# Editing a nanobody against GrdX

The target is the bacterial protein GrdX: MIEPLFIVTNNPMSKEKFEKDYEVIYIDGVAMEVLKKVRDFIHIGHKLLTHPLMGSVKPNETPYRTVCVSKEKLQGLDMQSLEFIENSIVTTEKFLKDFRTPNWSEKILLDFQLIDSDLIDHAIN

The starting nanobody, numbered sequentially rather than by an antibody scheme: QVQLQESGGGLVQAGGSLRLSCAASGYISGIFGMGWYRQAPGKEREFVAAIYSDGDIYYADSVKGRFTISRDNAKNTVYLQMNSLKPEDTAVYYCAALLDIYTRVYFYWGQGTQVTVSS

Folding the sequences together gives this model.
């Protein structure tokens, strides 16, 4: 049971899978751009419906992020959402500074796309 | 620990201007964002503006075009220039700072400064 939502993602598989039923904001860029776009939405009143770093995959290893946010704006800023997104950004920055995203094969990139989209699919259905 | 001191609030006629200041002191090296929130009596605290060390600036829709946030890094001070003030801008304005301490984000709040806009 989840409220009306839209999806912010750089994952083309998530875009194709979810755009039939949800509004999808697709970012042709890196995962950090997804996190910062979600931060933009939180500042205007949307709240997180999924954790931005959901799953066990390290932020430097997967190139993909898919995040669900509420369609409805709160009157104020949701402080829990802001804490989660800011912690997610700081954590991602640290991992990218300390480690690099490996040069994955196309097959492995598709596996990361699938994992990312499946995590969200299970979270919202 | 960080201390935030707001100043610049007061009483002003509608259409007027005020400039708020927030000076940060203490452990300031971990600050990566500062901003302004406001709270009118009986209402929830509402976001006004934020400025991040990476250059990102955000405004609430209700203040865009009228308010400008800026930062003086040498003084560890952020400013909120409030122009074309309306009675609905009446609130206590709080400075906030975002700190990164050992990969954890903490929020620090000032004591607030009253802004009252009369008709």
């Amino acid at each position: 049971m989840i409220e009306p939502l839209f999806i912010v993602t750089n994952n083309p598989m998530s875009k194709e899978k979810f755009e039939k039923d949800y509004e999808v904001i697709y970012i042709d860029g890196v995962a950090m751009e997804v996190l910062k776009k979600v931060r933009d939405f939180i500042h205007i009143g949307h709240k997180l419906l999924t954790h931005p770093l959901m799953g066990s995959v390290k932020p430097n290893e997967t190139p993909y992020r898919t995040v669900c946010v509420s369609k409805e704006k709160l009157q104020g800023l949701d402080m829990q959402s802001l804490e989660f997104i800011e912690n997610s950004i700081v954590t991602t920055e640290k991992f990218l500074k300390d480690f690099r995203t490996p040069n994955w094969s196309e097959k492995i990139l598709l596996d990361f796309q699938l994992i990312d989209s499946d995590l969200i699919d299970h979270a919202i259905n | 620990q960080v201390q935030l001191q707001e100043s610049g609030g007061g009483l002003v006629q509608a259409g007027g201007s005020l400039r708020l200041s927030c000076a940060a002191s203490g452990y300031i090296s971990g600050i990566f964002g500062m901003g302004w929130y406001r709270q009118a009596p009986g209402k929830e605290r509402e976001f006004v503006a934020a400025i991040y060390s990476d250059g990102d600036i955000y405004y609430a829709d209700s203040v865009k075009g009228r308010f400008t946030i800026s930062r003086d890094n040498a003084k560890n001070t952020v400013y909120l220039q409030m122009n074309s003030l309306k009675p609905e801008d009446t609130a206590v304005y709080y400075c906030a700072a975002l700190l990164d301490i050992y990969t954890r984000v903490y929020f620090y709040w000032g004591q607030g400064t009253q802004v009252t806009v009369s008709s």

All structures and binding outcomes here are computed predictions, and none has been measured in the lab.

1. If you make Y106R in the starting nanobody, our first incumbent, predicted binding goes down. Y106, in CDR3, has no steady contact with GrdX, yet with arginine there the binder cannot be placed confidently on the target. The contacts don't explain the loss, and the edit is dropped.

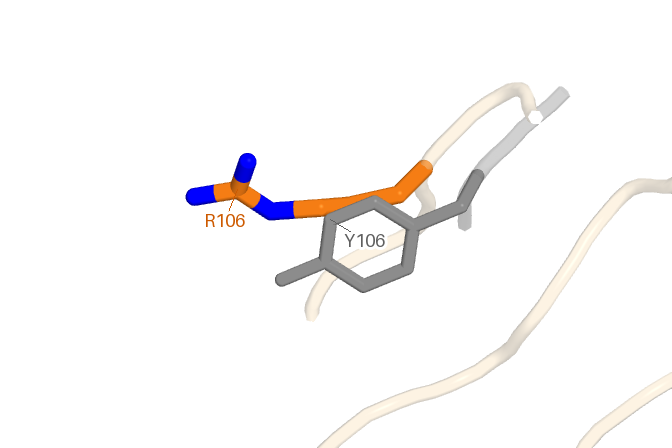
Y106R, with no target residue near enough to draw; close-ups show old side chains in gray, new ones in orange and target residues in blue. Dashes in these pictures mark polar contacts in a single prediction; the text counts only contacts that most of the models share.

2. For the variant with F32E and Y52R, predicted affinity falls. F32 in CDR1 rests against target E86 and V90, while Y52 in CDR2 lies against target R39, H43 and E86, hydrogen bonding to the last two. The variant has no reliable pose. Trading rings for charges may cost packing and set like charges together, but neither edit can be blamed alone.

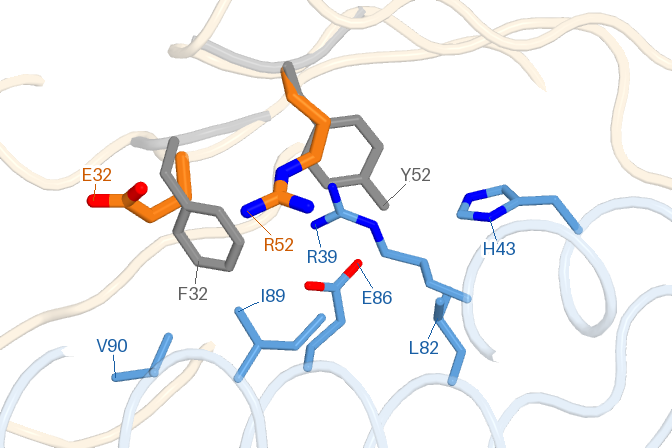
Y52R and F32E laid onto the incumbent's pose, with target R39, H43, E86 and V90.

3. With Y52M, Y58K and R104F, the predicted result is a loss of binding. Y58 in CDR2 hydrogen bonds to target R39 and D40 and leans on D40 and H43, whereas R104 in CDR3 only grazes target N87. The new contacts are uncertain. Losing the Y52 hydrogen bonds or bringing lysine near target R39 could each contribute.

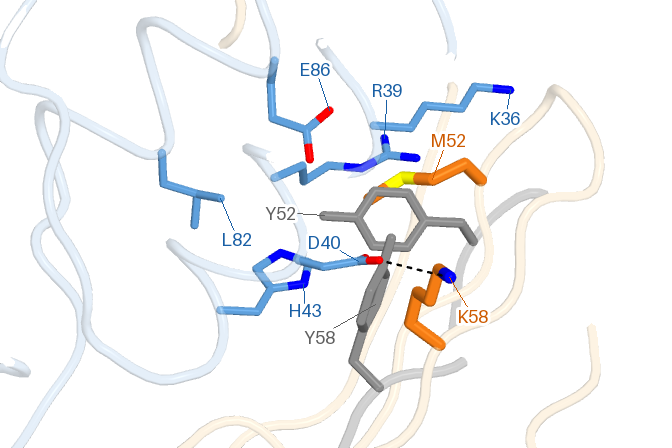
Y58K and Y52M beside target R39, D40, H43 and E86.

4. Once D54E, L98F and F107M are in the sequence, predicted affinity is lower. D54 in CDR2 forms salt bridges with target K36 and R39. In CDR3, L98 brushes target E86, and F107 nestles against target M79, L82 and E83. No dependable pose emerges. Each edit keeps its side chain acidic or hydrophobic, which suggests that shape matters somewhere among them.

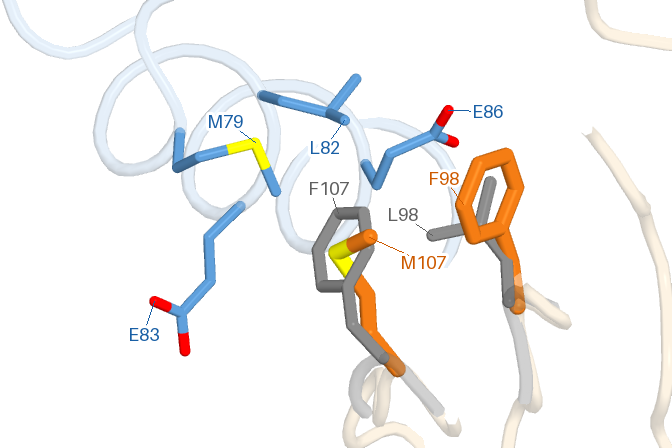
F107M and L98F beside target M79, L82, E83 and E86.

5. With Y52A, Y58N and D100G, binding is expected to decrease. Both CDR2 rings that lie against target H43 disappear, as does a CDR3 side chain that skims target V90. The binder's placement becomes uncertain. Lost packing and a floppier CDR3 are plausible causes, though the edits can't be separated.

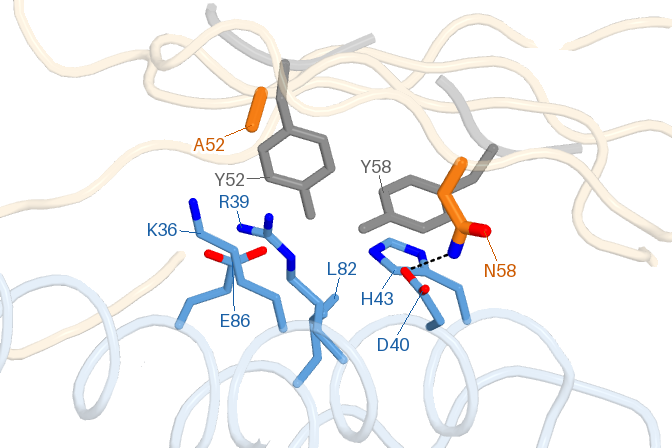
Y58N and Y52A beside target R39, D40, H43 and E86.

6. If you make D100Q and F107L, predicted binding goes down, and the complex is too uncertain to read. D100 has only its glancing contact with target V90, so suspicion leans toward position 107. Leucine may cover target M79, L82 and E83 less well than a flat ring.

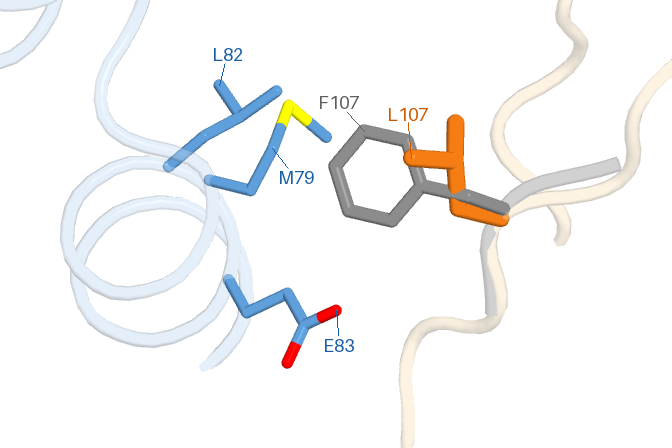
F107L beside target M79, L82 and E83.

7. For the variant with T103D and F107I, modelled affinity falls, leaving the starting design as the incumbent. T103 in CDR3 sits against target K94, which could suit an aspartate, but there is no trustworthy pose to show a pairing. As in variants 4 and 6, the loss accompanies removal of the F107 ring, without isolating it.

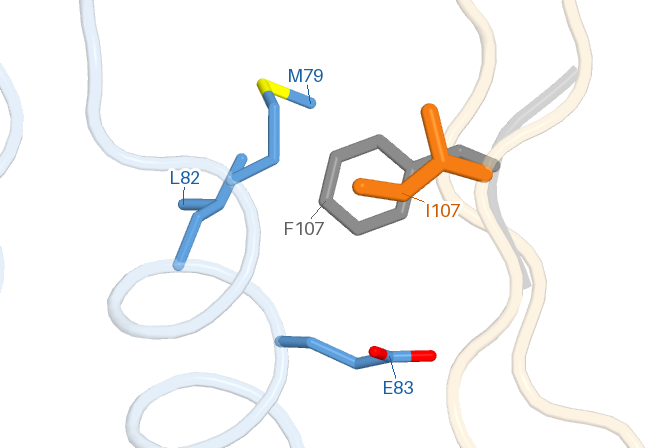
F107I beside target M79, L82 and E83.

8. With D56Y and Y58T, both in CDR2, the predicted result is a large gain in binding. Position 56 trades its salt bridge with target R39 for packing and a hydrogen bond with target D40. The smaller T58 retains only the old tyrosine's hydrogen bond to D40. Elsewhere, framework R45 gains a backbone-to-backbone hydrogen bond with target L77, and binder L98 settles against target E86, suggesting that the nanobody seats differently. This variant becomes the incumbent.

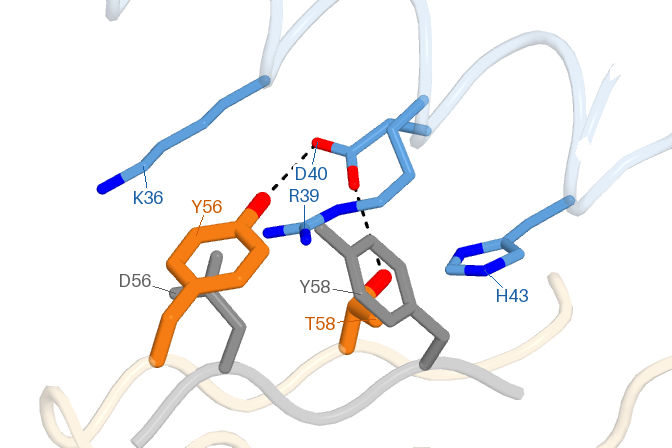
Y58T and D56Y beside target K36, R39, D40 and H43.

9. Once Y56D is in the sequence, predicted affinity is higher. The restored aspartate gives up target D40 and forms salt bridges with target K36 and R39, a natural match of charges. Binder T58 shifts its hydrogen bond from target D40 to H43, and binder T103 gains one to target K94. This new incumbent differs from the start only by Y58T, so that edit earns the credit for the overall gain. Tyrosine at 58 may be too bulky despite its contacts.

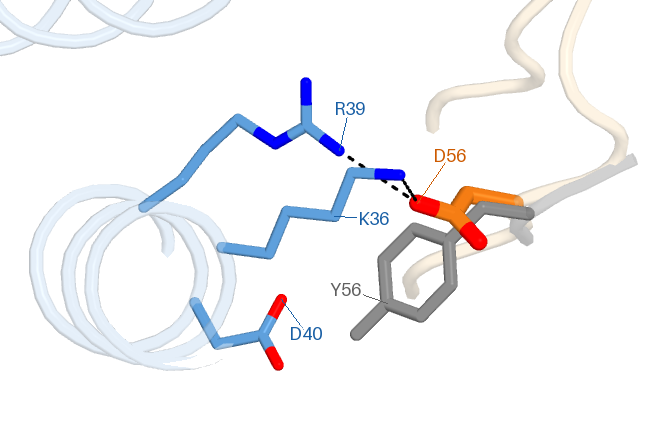
Y56D beside target K36, R39 and D40.

10. With L98D, binding is expected to decrease sharply. The incumbent's leucine presses against target E86, while the variant finds no convincing pose. The likely reason is that aspartate removes nonpolar packing and puts a negative charge next to another.

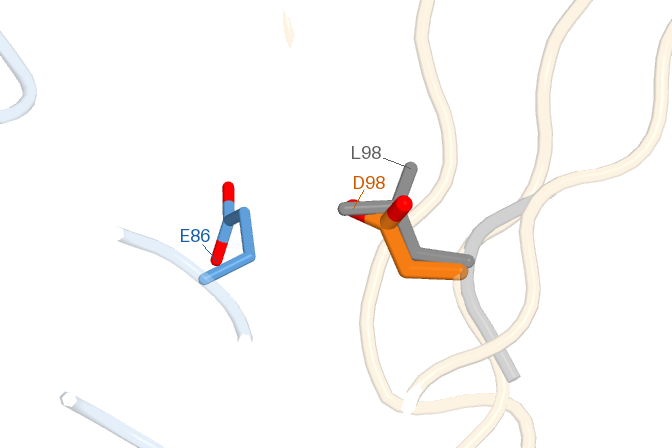
L98D laid onto the incumbent's pose, with target E86.

11. If you make T103Y, predicted binding stays about the same. Threonine touches target T91 and K94 and hydrogen bonds to the lysine. Tyrosine keeps both neighbors and reaches target F95, but that hydrogen bond goes, as does the one from binder T58 to target H43. Extra packing may roughly offset the polar losses, and the incumbent stays.

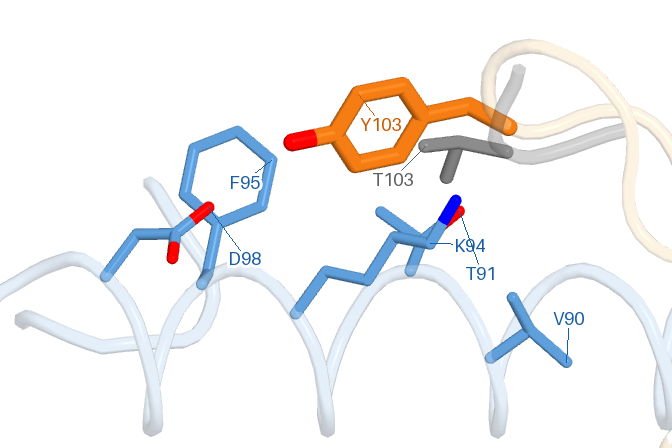
T103Y beside target T91, K94 and F95.

12. For the variant with T58Y, T103D and Y106R, predicted affinity falls steeply. In the incumbent, T58 and T103 hydrogen bond to target H43 and K94 respectively, and Y106 has no lasting partner. The replacements' contacts can't be assigned with confidence. Undoing the helpful Y58T is an obvious suspect, although Y106R also hurts in variant 1, where position 58 is likewise tyrosine.

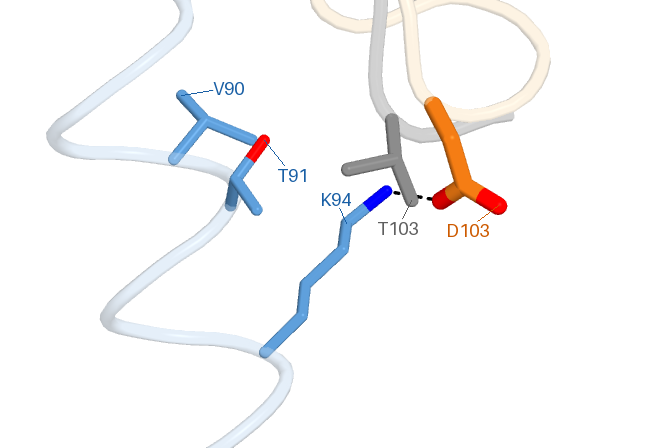
T103D beside target V90, T91 and K94.

13. With L98F alone, the predicted result is a large loss of binding. Phenylalanine is bigger than leucine, yet it hardly meets target E86. Framework Y37 loses contact with target L82, and binder T58 moves its hydrogen bond from target H43 to D40 while resting against H43. The ring probably fits poorly and nudges the interface, so hydrophobicity alone seems insufficient here.

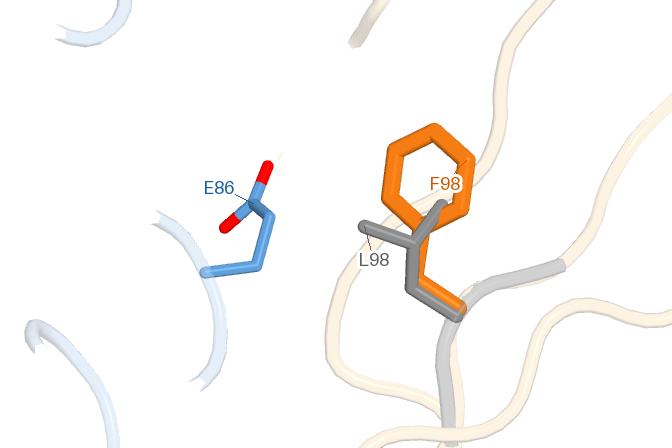
L98F beside target E86.

14. Once F32V, T103D and Y106R are in the sequence, predicted affinity is higher, and all three carry forward. D103 replaces threonine's contacts with a salt bridge to target K94. V32 only skims target V90, where the ring had packed, and R106 has no steady partner. Binder F47 and F107 gain packing with target L77 and E86 respectively, while binder T58 loses its hydrogen bond to target H43, D100 its packing with target V90, and V105 its packing with target E86. The salt bridge is an appealing explanation, but no edit is isolated. T103D and Y106R also appear in variant 12, so the residues at 32 and 58 evidently matter to how the combination fares.

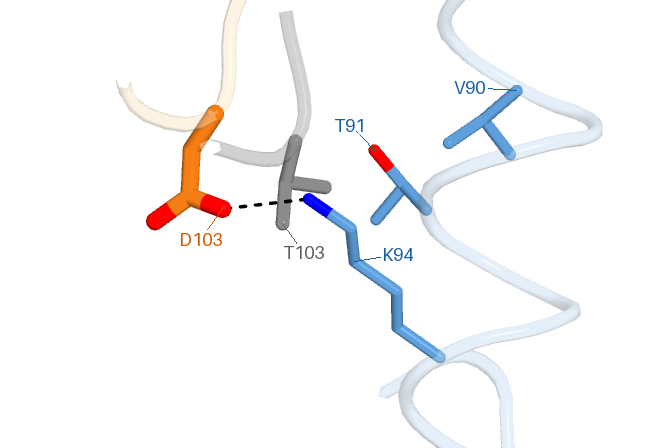
T103D with target V90, T91 and K94 around it.

15. With R104L and F107W, binding is expected to decrease relative to the new incumbent. Position 104 loses its faint contact with target N87. F107 spans target M79, L82, E83 and E86, but tryptophan keeps only L82 and E86, and framework F47 comes away from target L77. The larger ring may fit this patch poorly, though R104L could share the blame.

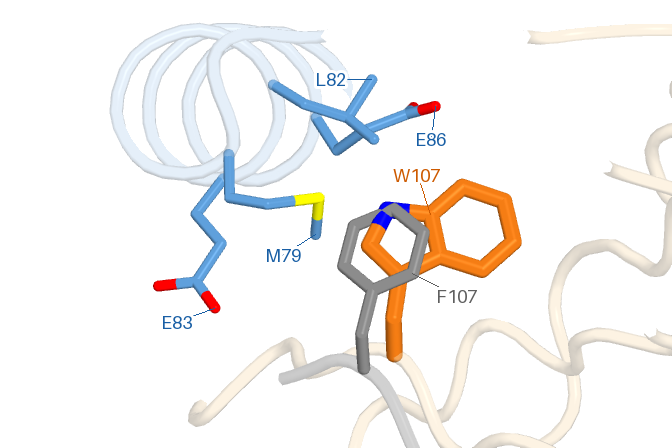
F107W beside target M79, L82, E83 and E86.

16. If you make D54L and L98F, predicted binding goes far down. In the incumbent, D54 pairs with target K36 but also sits near the like-charged target E93. Leucine lies against E93 and forfeits the salt bridge, while F98 again makes scant contact with target E86. New packing by binder V32 on target V90 and binder V105 on target E86 doesn't compensate. Given variant 13, L98F could account for much of the loss.

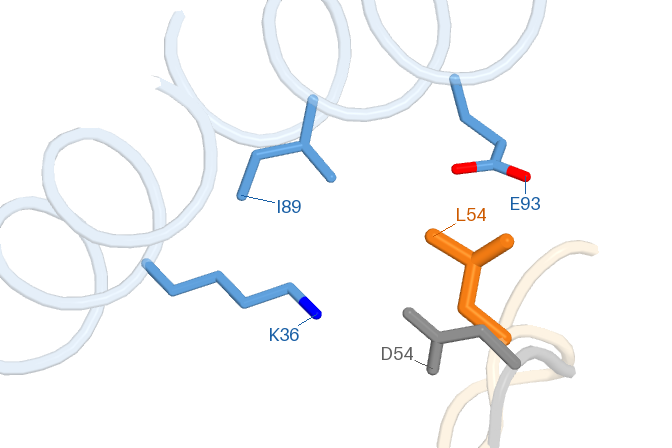
D54L beside target K36, I89 and E93.

17. For the Y52S variant, modelled affinity falls. Tyrosine lies against target R39 and E86 and hydrogen bonds to E86, whereas serine holds no stable contact. The salt bridge from binder D54 to target K36 also disappears. A hydroxyl apparently isn't enough without the ring's reach and surface, and Y52 stays.

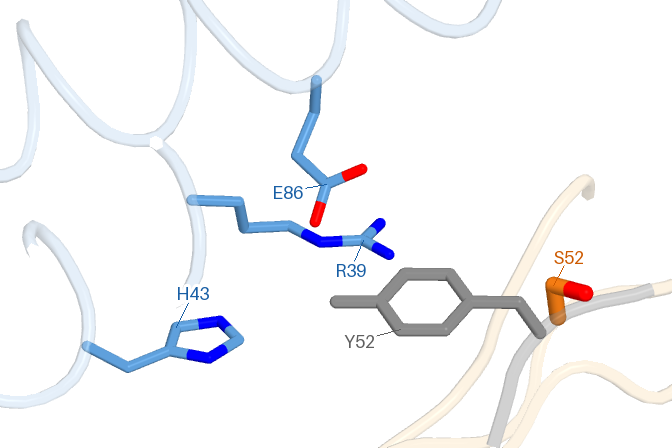
Y52S beside target R39, H43 and E86.

18. With D54S, the predicted result is rough parity with the incumbent. Serine loses the salt bridge to target K36 and merely brushes target E93, while binder Y52 gains a hydrogen bond to target R39. That bond and relief from repulsion by E93 may balance the lost attraction. The edit is not kept.

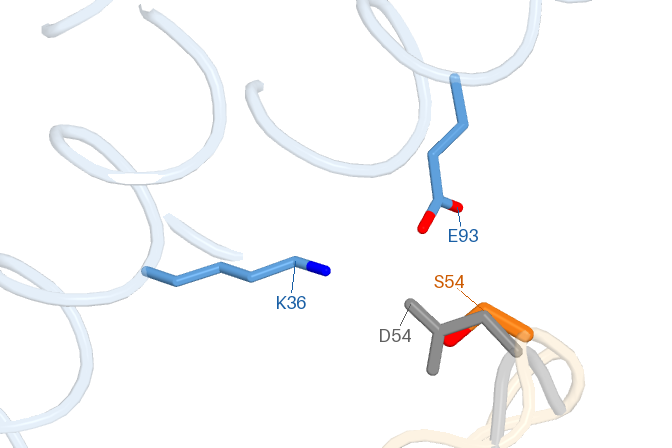
D54S beside target K36 and E93.

The best design overall is variant 14, which carries F32V, Y58T, T103D and Y106R. It is predicted to bind far better than the start, with moderate confidence in the modelled interface.

Its sequence is: QVQLQESGGGLVQAGGSLRLSCAASGYISGIVGMGWYRQAPGKEREFVAAIYSDGDITYADSVKGRFTISRDNAKNTVYLQMNSLKPEDTAVYYCAALLDIYDRVRFYWGQGTQVTVSS

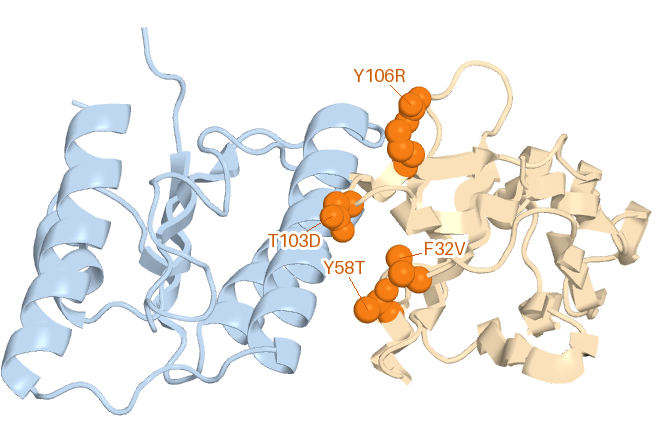
The final complex, with GrdX in pale blue, the nanobody in pale orange and side chains that differ from the start as orange spheres.

So what does GrdX want from a binder? Along the target helix bearing K36, R39 and H43, the predictions favor a CDR2 with aspartate at 56 to pair with K36 and R39, a compact threonine at 58, and tyrosine at 52 to reach from target R39 across to E86. Binder position 54, between opposite charges, does about equally well with aspartate or serine.

Along the target's helical stretch from M79 to K94, they favor a CDR3 with closely fitting hydrophobic side chains: L98 against target E86, and probably phenylalanine at 107 across target M79, L82, E83 and E86. In the best design, binder D100 and D103 pair with target K94, though position 103 also accommodates threonine or tyrosine. Binder V105 lies on target N87 and V90, and framework Y37, R45, F47 and W109 hold the region around target L77, M79 and L82, but no variant tests alternatives at those positions.

The predictions argue most directly against aspartate or phenylalanine at binder position 98, tyrosine at 58 and serine at 52. Replacing F107 also looks risky, although that evidence always comes mixed with other edits.